Designing a nanobody against a response regulator receiver protein

Our target was a response regulator receiver protein from Pirellulaceae, possibly a single domain of a longer chain. The site on it took in the helix bearing L12, I13, S16 and R19, the strand from F29 to A32 and the loop beyond, and a patch formed by G10, D11, S51, T52 and R53.

The target sequence: MKSTVLFLSGDLIFASRVRAACESADKTFSLAGRLPEELNEDVGWVIVDLSTRNGVVAELMPTVSRVCPEARVVAYGPHVQVARLKGAREAGVPTVLTRGQFDAGLSSMFAD

The starting design, a 125-residue nanobody: QVQLVESGGGSVQAGGSLRLSCAASGSTELLGSYGWFRQAPGKEREGVAALSEEDGLTYYADSVKGRFTVSLDNAKNTVYLQMNSLKPEDTALYYCAAAEDWGSTKDGSISKFYWGQGTQVTVSA

Computed backbone of the complex, before any changes:
């Protein structure tokens, strides 16, 4: 079974670009509003769009630790939303990027 | 399962308007995000407009910003794309897309992404 990239975002336009990057790396792409408490798939990445899903951040890392502890967790947001970026770092998200940084790294992000 | 059916396409002169509709049927209570995409001949499919029901945010491609408006009628499970000030470069096959929100599923499964079959929009100079 291919590893899954779980993209937590309401922005379907940018989601199509993330999906293309997943397909290029032979990963399954899944779009959702939040990380559920139970998973049936091998989730290798959890990506959070802080501009549309900042509200999931408080429970994100505890939930990841329970349901997909080996997943790489990335949050990104507009550079002007300093409080959201800082909040994600304080919640323990290992990788917090501006949207520009995330976009710039997207083509190689899911390579093994 | 969800089915998406687009309608409202057609031919108009430059400067004209069209309103596209996308009727969702089936397990529509699971949906949380909607979008419109388009594909012109010889080009890749591109995102045009999107709406997130949970946070109320809308998104637009730069090329349509100020001219197109996406909206949702929850009572009819129908998403709309109002297209004003149409240009010949807007000519394309327009697709509706929708995604499930995991908060709507009770079995914890990974959410689904759905596509319609498309509706043609042709804008004459």
């Amino acid at each position: 079974m291919k590893s899954t990239v779980l993209f937590l975002s309401g922005d379907l336009i940018f989601a199509s670009r993330v999906r293309a990057a997943c397909e290029s790396a032979d990963k399954t792409f899944s779009l959702a509003g939040r990380l559920p408490e139970e998973l049936n798939e091998d989730v290798g990445w959890v990506i959070v769009d802080l501009s549309t899903r900042n509200g999931v951040v408080a429970e994100l890392m505890p939930t990841v630790s329970r349901v997909c502890p080996e997943a790489r967790v990335v949050a990104y947001g507009p550079h002007v939303q300093v409080a959201r970026l800082k909040g994600a770092r304080e919640a323990g998200v290992p990788t917090v990027l501006t949207r520009g940084q995330f976009d710039a790294g997207l083509s190689s992000m899911f390579a093994d | 399962q969800v089915q998406l059916v687009e309608s409202g396409g057609g031919s108009v002169q430059a400067g004209g308007s069209l309103r596209l509709s996308c009727a969702a049927s089936g397990s529509t209570e699971l949906l949380g995000s909607y979008g419109w995409f388009r594909q012109a001949p010889g080009k890749e499919r591109e995102g045009v407009a999107a709406l997130s029901e949970e946070d109320g945010l809308t998104y637009y491609a730069d090329s349509v910003k100020g001219r197109f408006t996406v909206s949702l009628d929850n009572a009819k499970n129908t998403v709309y794309l109002q297209m004003n000030s149409l240009k010949p470069e807007d000519t394309a096959l327009y697709y509706c897309a929708a995604a499930e929100d995991w908060g709507s599923t009770k079995d914890g499964s990974i959410s689904k992404f759905y596509w319609g079959q498309g509706t043609q929009v042709t804008v004459s100079a």

Residues are numbered sequentially along each chain, without an antibody numbering scheme. The structures and outcomes you will meet were all computed, and none was measured. Each mutant was made from, and compared with, the best nanobody so far, which we will call the working design.

We began with D55G in CDR2, where the aspartate formed a salt bridge with the target's R53. The predicted effect on affinity was detrimental. The mutant could not be placed on the target with confidence, perhaps because glycine both removed the charge pair and loosened the loop. We kept D55.

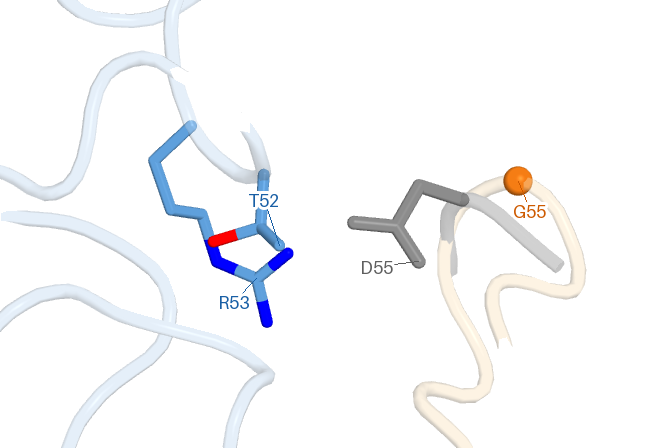
D55G, laid onto the earlier design's pose, near target T52 and R53, with the old side chain gray, the new one orange and the target's residues blue. Here and below, any dashes link polar atoms that lie close in one sampled model; the text follows the consensus of the predictions, so the two can differ.

Also in CDR2, Y59F changed a tyrosine that rested against the target's D11 and T52. With it installed, the nanobody was predicted to be a superior binder. Phenylalanine kept the same partners, so the ring apparently suited this spot, while the hydroxyl may have cost more to strip of water than it repaid. F59 entered the working design.

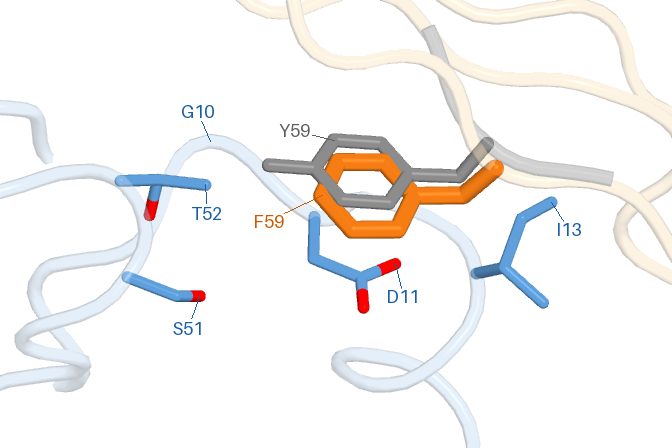
Y59F beside target D11, I13 and T52.

Next came I110L and F113E together in CDR3. I110 lay against the target's S30, P36 and E41, and F113 against its L12 and L31. Judged against the working design, the modelled hold was firmer. L110 additionally reached the target's L6 and L39, while E113 gave up L12, kept L31 and formed a salt bridge with R19. Either the wider packing or the charge pair could have helped, and both mutations were carried forward.

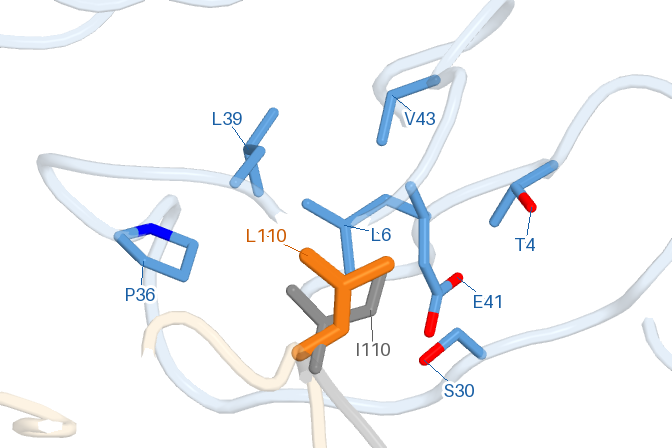
I110L among target L6, S30, P36, L39 and E41.

D107K reversed a charge in CDR3, at a residue whose backbone hydrogen-bonded to the target's N40. Predicted binding was higher. The lysine only grazed the target's E38, but the neighboring binder residue G108 gained a backbone-to-backbone hydrogen bond with E38. A positive charge plausibly suited this acidic target loop better than a negative one. K107 stayed.

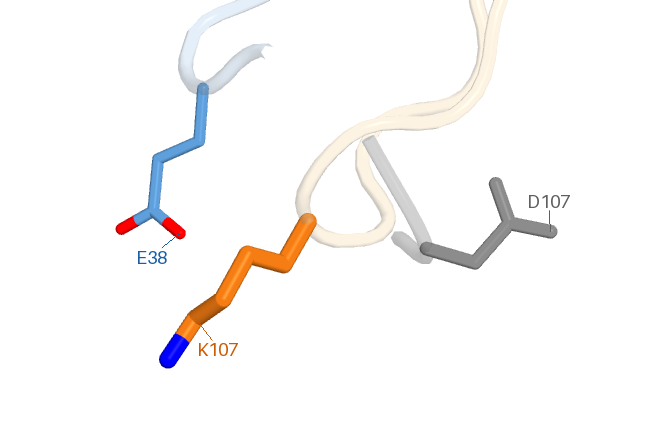
D107K next to target E38.

We then combined S33D in CDR1 with F59Y. The serine touched the target's G10 and L12, and the phenylalanine its D11 and T52. Binding was predicted to go down sharply. D33 formed a salt bridge with the target's R53 but left L12, and Y59 added a hydrogen bond to its S51. Elsewhere, the binder's S52 lost a hydrogen bond to target R53, D101 lost contact with target G33, and G108 lost its bond to target E38. This mutant alone could not tell us which mutation was responsible, and neither was kept.

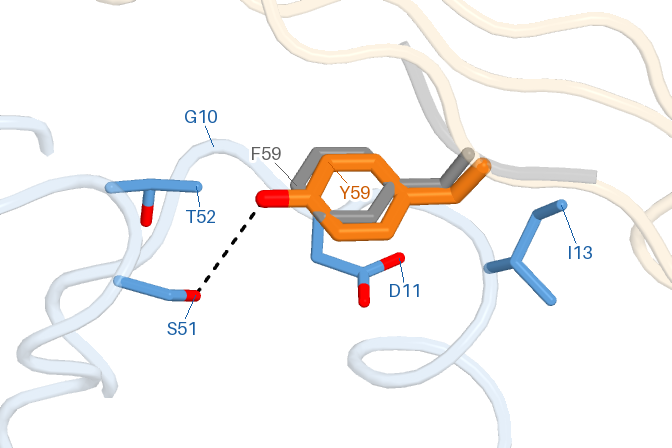
F59Y with target D11, S51 and T52.

F59Y by itself altered only the ring lying on the target's D11 and T52. Its computed effect on affinity was strongly detrimental. Tyrosine kept both contacts and the binder's S111 gained a hydrogen bond to the backbone of target L31, but the G108 bond was lost again. The hydroxyl was thus enough for a large setback, which left S33D an open question. F59 remained.

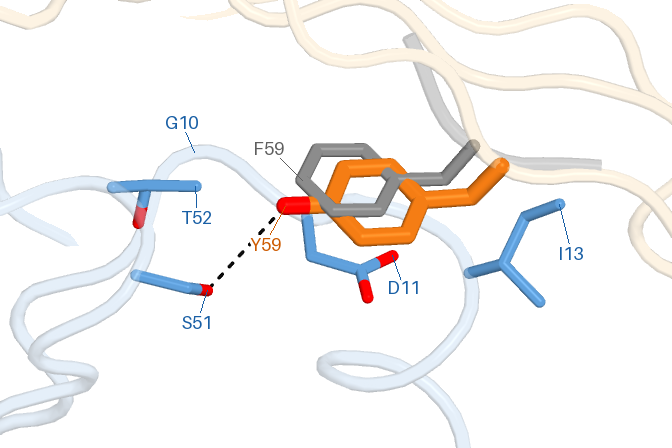
F59Y alone, near target D11, I13 and T52.

A50W put a large ring in CDR2 where alanine sat against the target's L12 and I13. It was predicted to make a far inferior binder. Tryptophan touched the same residues, but the nanobody shifted: its S33 and S52 came away from target G10, and S33 from L12 as well. Gains elsewhere, including a salt bridge from its D55 to target R53, did not compensate. There was probably too little room for the ring, and alanine stayed.

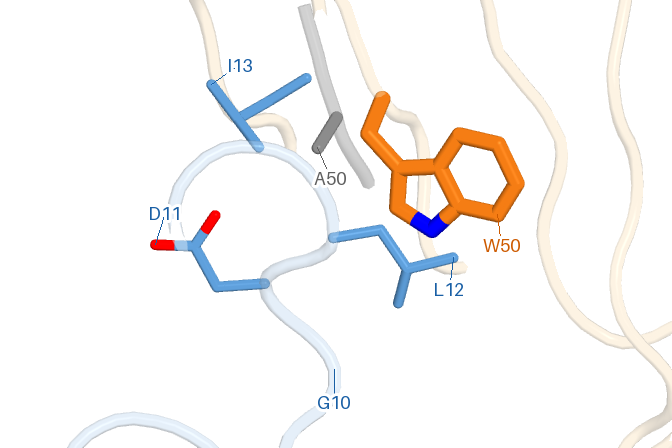
A50W against target L12 and I13.

Y34P in CDR1 came paired with S52F in CDR2. Y34 only brushed the target's L12, whereas S52 touched its G10 and T52 and hydrogen-bonded to R53. The predicted hold was much looser, and no reliable binding pose emerged. Proline might have distorted the backbone, or phenylalanine might have crowded a place fitted to a small polar residue. Both were set aside.

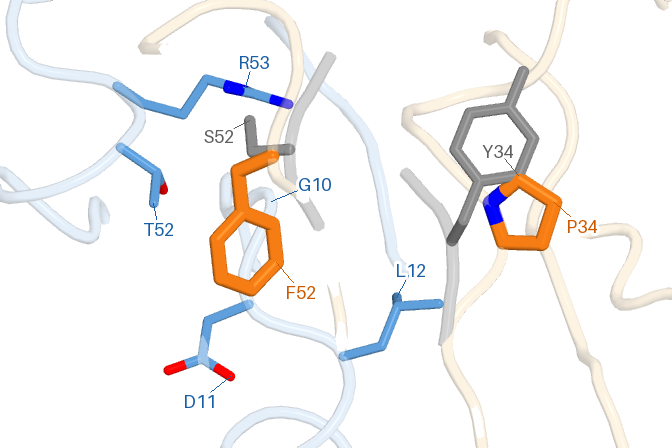
S52F and Y34P, laid onto the earlier design's pose, near target G10, L12, T52 and R53.

S33D returned, this time with S109G in CDR3. S33 lay on the target's G10 and L12, while S109 had only glancing contact with its P36 and E38. For this pair, computed binding was higher. D33 kept both of serine's contacts and added a salt bridge to target R53, and G109 skimmed target A32 and P36.

Around them, the binder's F37 reached target I13, A99 reached L12, and S111 made a backbone-to-backbone hydrogen bond with L31, although the S52, D101 and G108 contacts lost in the earlier S33D mutant went here too. The charge pair was an appealing explanation, but glycine could also have let CDR3 settle differently. Both joined the working design.

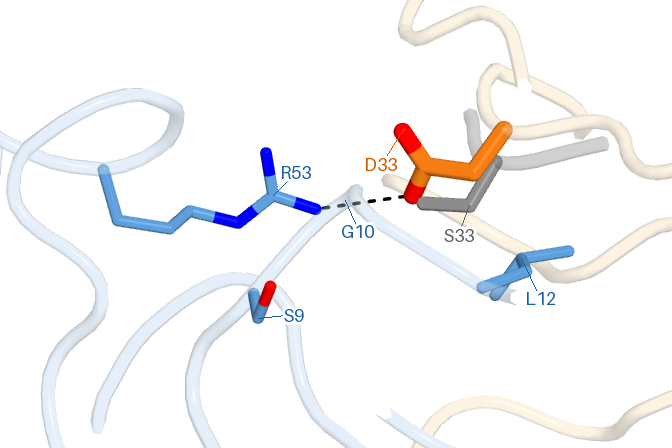
S33D between target G10, L12 and R53.

K106R and G109N changed CDR3 residues at the fringe, K106 just reaching the target's E37 and G109 its A32 and P36. With these applied, binding was expected to go down. Arginine found no stable partner, and asparagine merely brushed target P36. Such faint contacts explained little, and the pair was dropped.

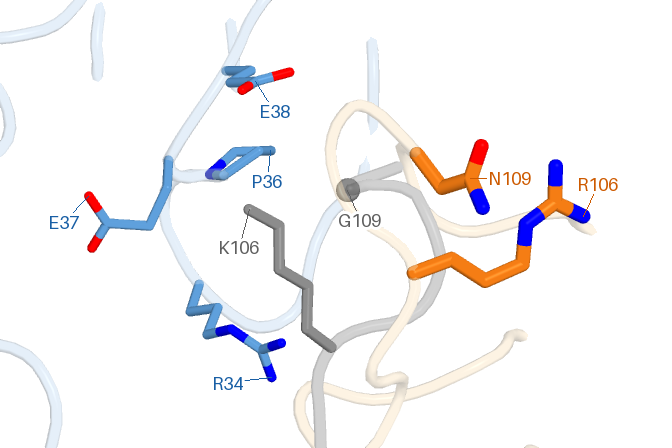
G109N and K106R beside the target loop containing R34, P36, E37 and E38.

We revisited F59Y with D33 and G109 in place, the phenylalanine still resting on the target's D11 and T52. The modelled effect on affinity was detrimental. Tyrosine retained those contacts and the backbone of the binder's K106 gained a hydrogen bond to target R34, but the binder's L57 lost touch with target T52. The hydroxyl may have disturbed the nearby packing, and we kept F59.

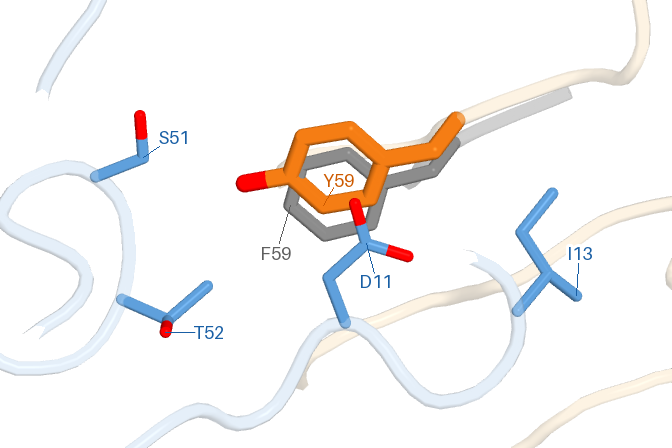
F59Y near target D11, S51 and T52.

E113F restored the original residue in place of the glutamate that paired with the target's R19 and touched its L31. The result was predicted to be a markedly inferior binder. Phenylalanine packed against target L12 and L31, but the salt bridge was gone, and despite some gains elsewhere, the binder's F37 and A99 lost target I13 and L12, respectively. Because this mutation came alone, it showed that E113 mattered in this design, most likely through its charge. Glutamate stayed.

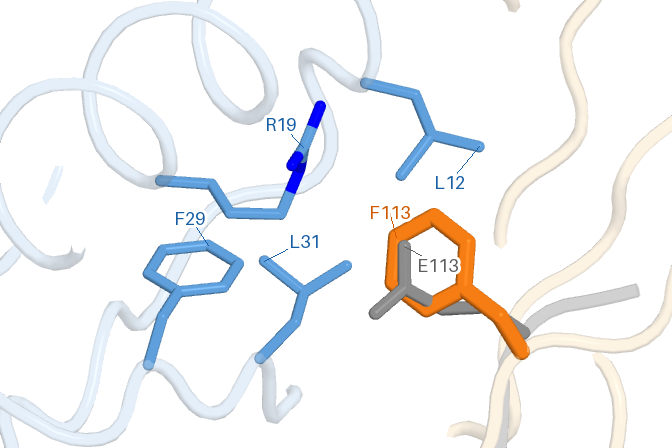
E113F among target L12, R19 and L31.

A50V was a modest enlargement of the alanine, which now touched the target's I13. Compared with the working design, the predicted hold was far looser, and the mutant had no trustworthy pose. Taken with the tryptophan result, this suggested a space too tight even for a small branched side chain. A50 was retained.

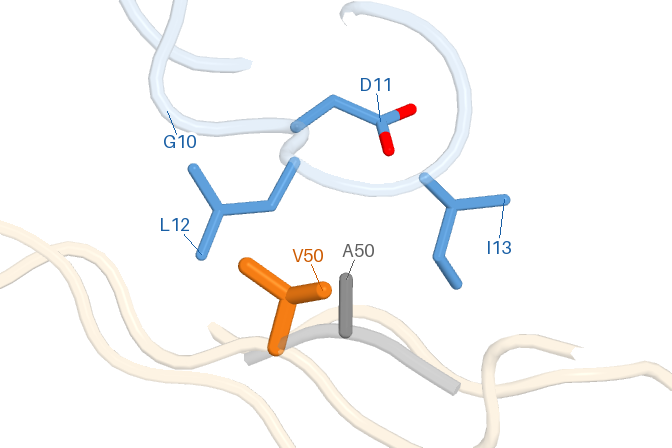
A50V near target D11, L12 and I13.

L110W enlarged a leucine that by now packed against only the target's S30. Predicted binding was much lower. Yet tryptophan spread across target L6, S30, A32, P36, L39 and E41, and hydrogen-bonded to E41. Those contacts did not explain the outcome, though the bulk may have strained the way CDR3 sat. We kept leucine.

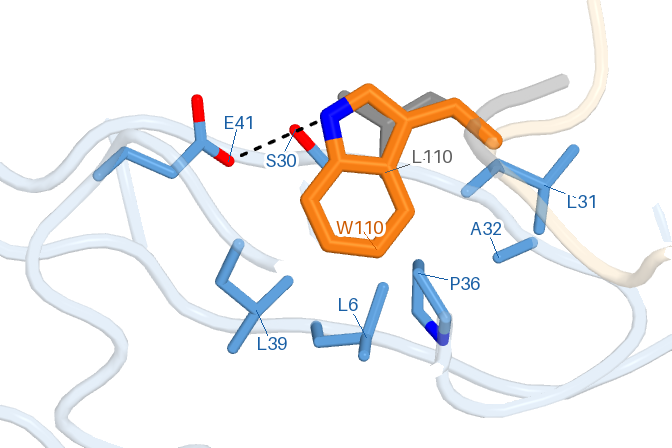
L110W among target L6, S30, A32, P36, L39 and E41.

E29Y, in CDR1, replaced a glutamate that had no lasting contact with the target. With this mutation, binding was predicted to go up. Tyrosine had no lasting contact either, so any reason was indirect, perhaps a change in loop shape or overall charge. Y29 became part of the working design.

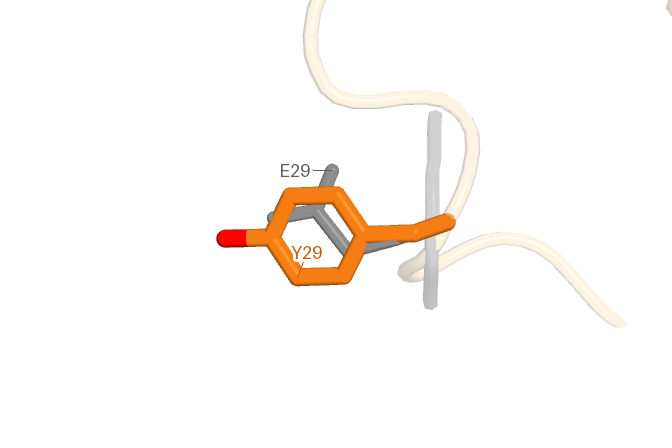
E29Y, with no target residue close enough to be drawn.

We tried F59Y in this background, where phenylalanine touched the target's D11, I13 and T52. The expected effect on affinity was strongly detrimental. Tyrosine kept the same partners, and the binder's E54 even gained a salt bridge with target R53. The contacts gave no explanation, but the result again fitted a cost for placing a hydroxyl here. F59 stayed.

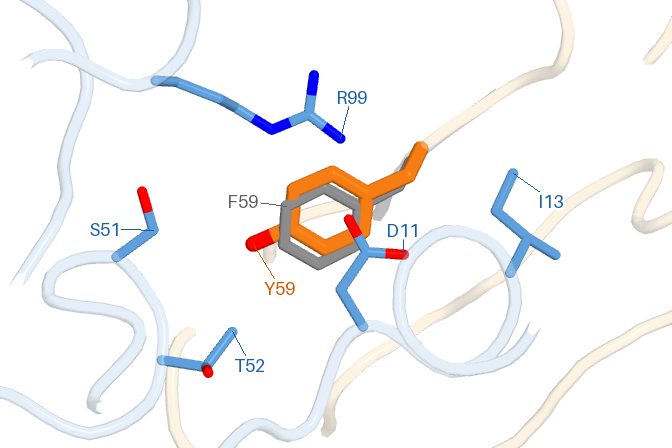
F59Y beside target D11, I13, T52 and R99.

G108S added a small side chain in CDR3 where glycine grazed the target's P36. With it installed, the nanobody was predicted to be a roughly equivalent binder. Serine grazed P36 too. The binder's W102 and S111 gained hydrogen bonds to target R34 and G33, respectively, while L110 lost target S30, changes that may have offset each other. Glycine was retained.

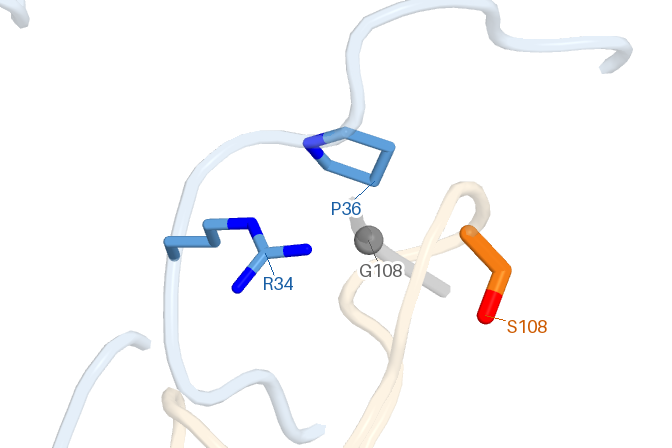
G108S near target R34 and P36.

G35L in CDR1 and L51Q in CDR2 changed residues that only lightly touched the target's L12 and G10, respectively. For this mutant, computed binding was far lower, and no dependable pose was found. Added bulk at 35 or a polar group at 51 might have upset the nanobody's own packing, but we could not separate them. Neither was kept.

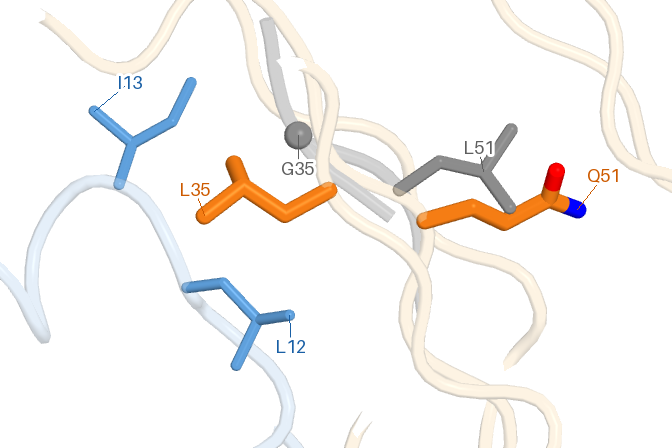
G35L and L51Q near target L12 and I13.

The best design overall was therefore the one carrying E29Y, S33D, Y59F, D107K, S109G, I110L and F113E. It was predicted to bind far better than the starting nanobody, and its interface was modelled with confidence.

The final sequence: QVQLVESGGGSVQAGGSLRLSCAASGSTYLLGDYGWFRQAPGKEREGVAALSEEDGLTFYADSVKGRFTVSLDNAKNTVYLQMNSLKPEDTALYYCAAAEDWGSTKKGGLSKEYWGQGTQVTVSA

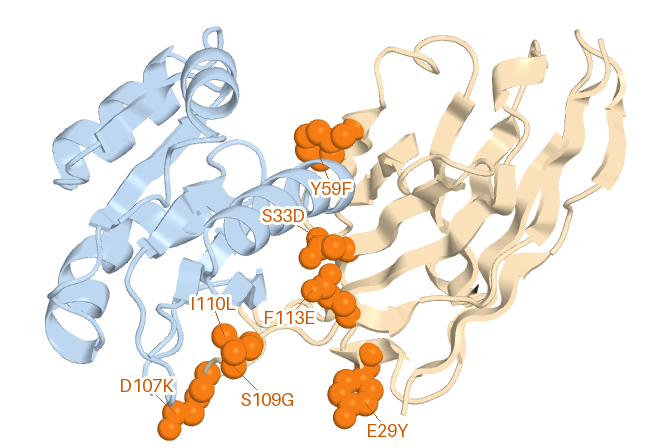
The whole final complex, with the target pale blue, the binder pale orange and the side chains that differ from the start as orange spheres.

So what did this target want? The predictions favored nonpolar packing around its L12 and I13, with acidic partners for the arginines nearby. The binder's F37, A50, F59 and A99 supplied that packing, with L57 on target S51 and T52. Its E113 paired with target R19, and D33 and D101 with R53, though of these acids only E113 was tested alone. Along the target's strand, the binder's L110 rested on S30 and S111 hydrogen-bonded backbone to backbone with L31. Lysine was preferred to aspartate at 107, near the target's acidic loop, and tyrosine to glutamate at 29, for reasons the contacts did not reveal.

Above all, the predictions favored phenylalanine at 59, alanine at 50 and glutamate at 113. They argued against a hydroxyl on the ring at 59, larger residues at 50, tryptophan at 110 and glycine at 55, and for caution at 34, 35, 51 and 52, where paired mutations left no clear pose. Extra contacts alone did not make a better predicted binder; the size and polarity of each side chain had to suit its place.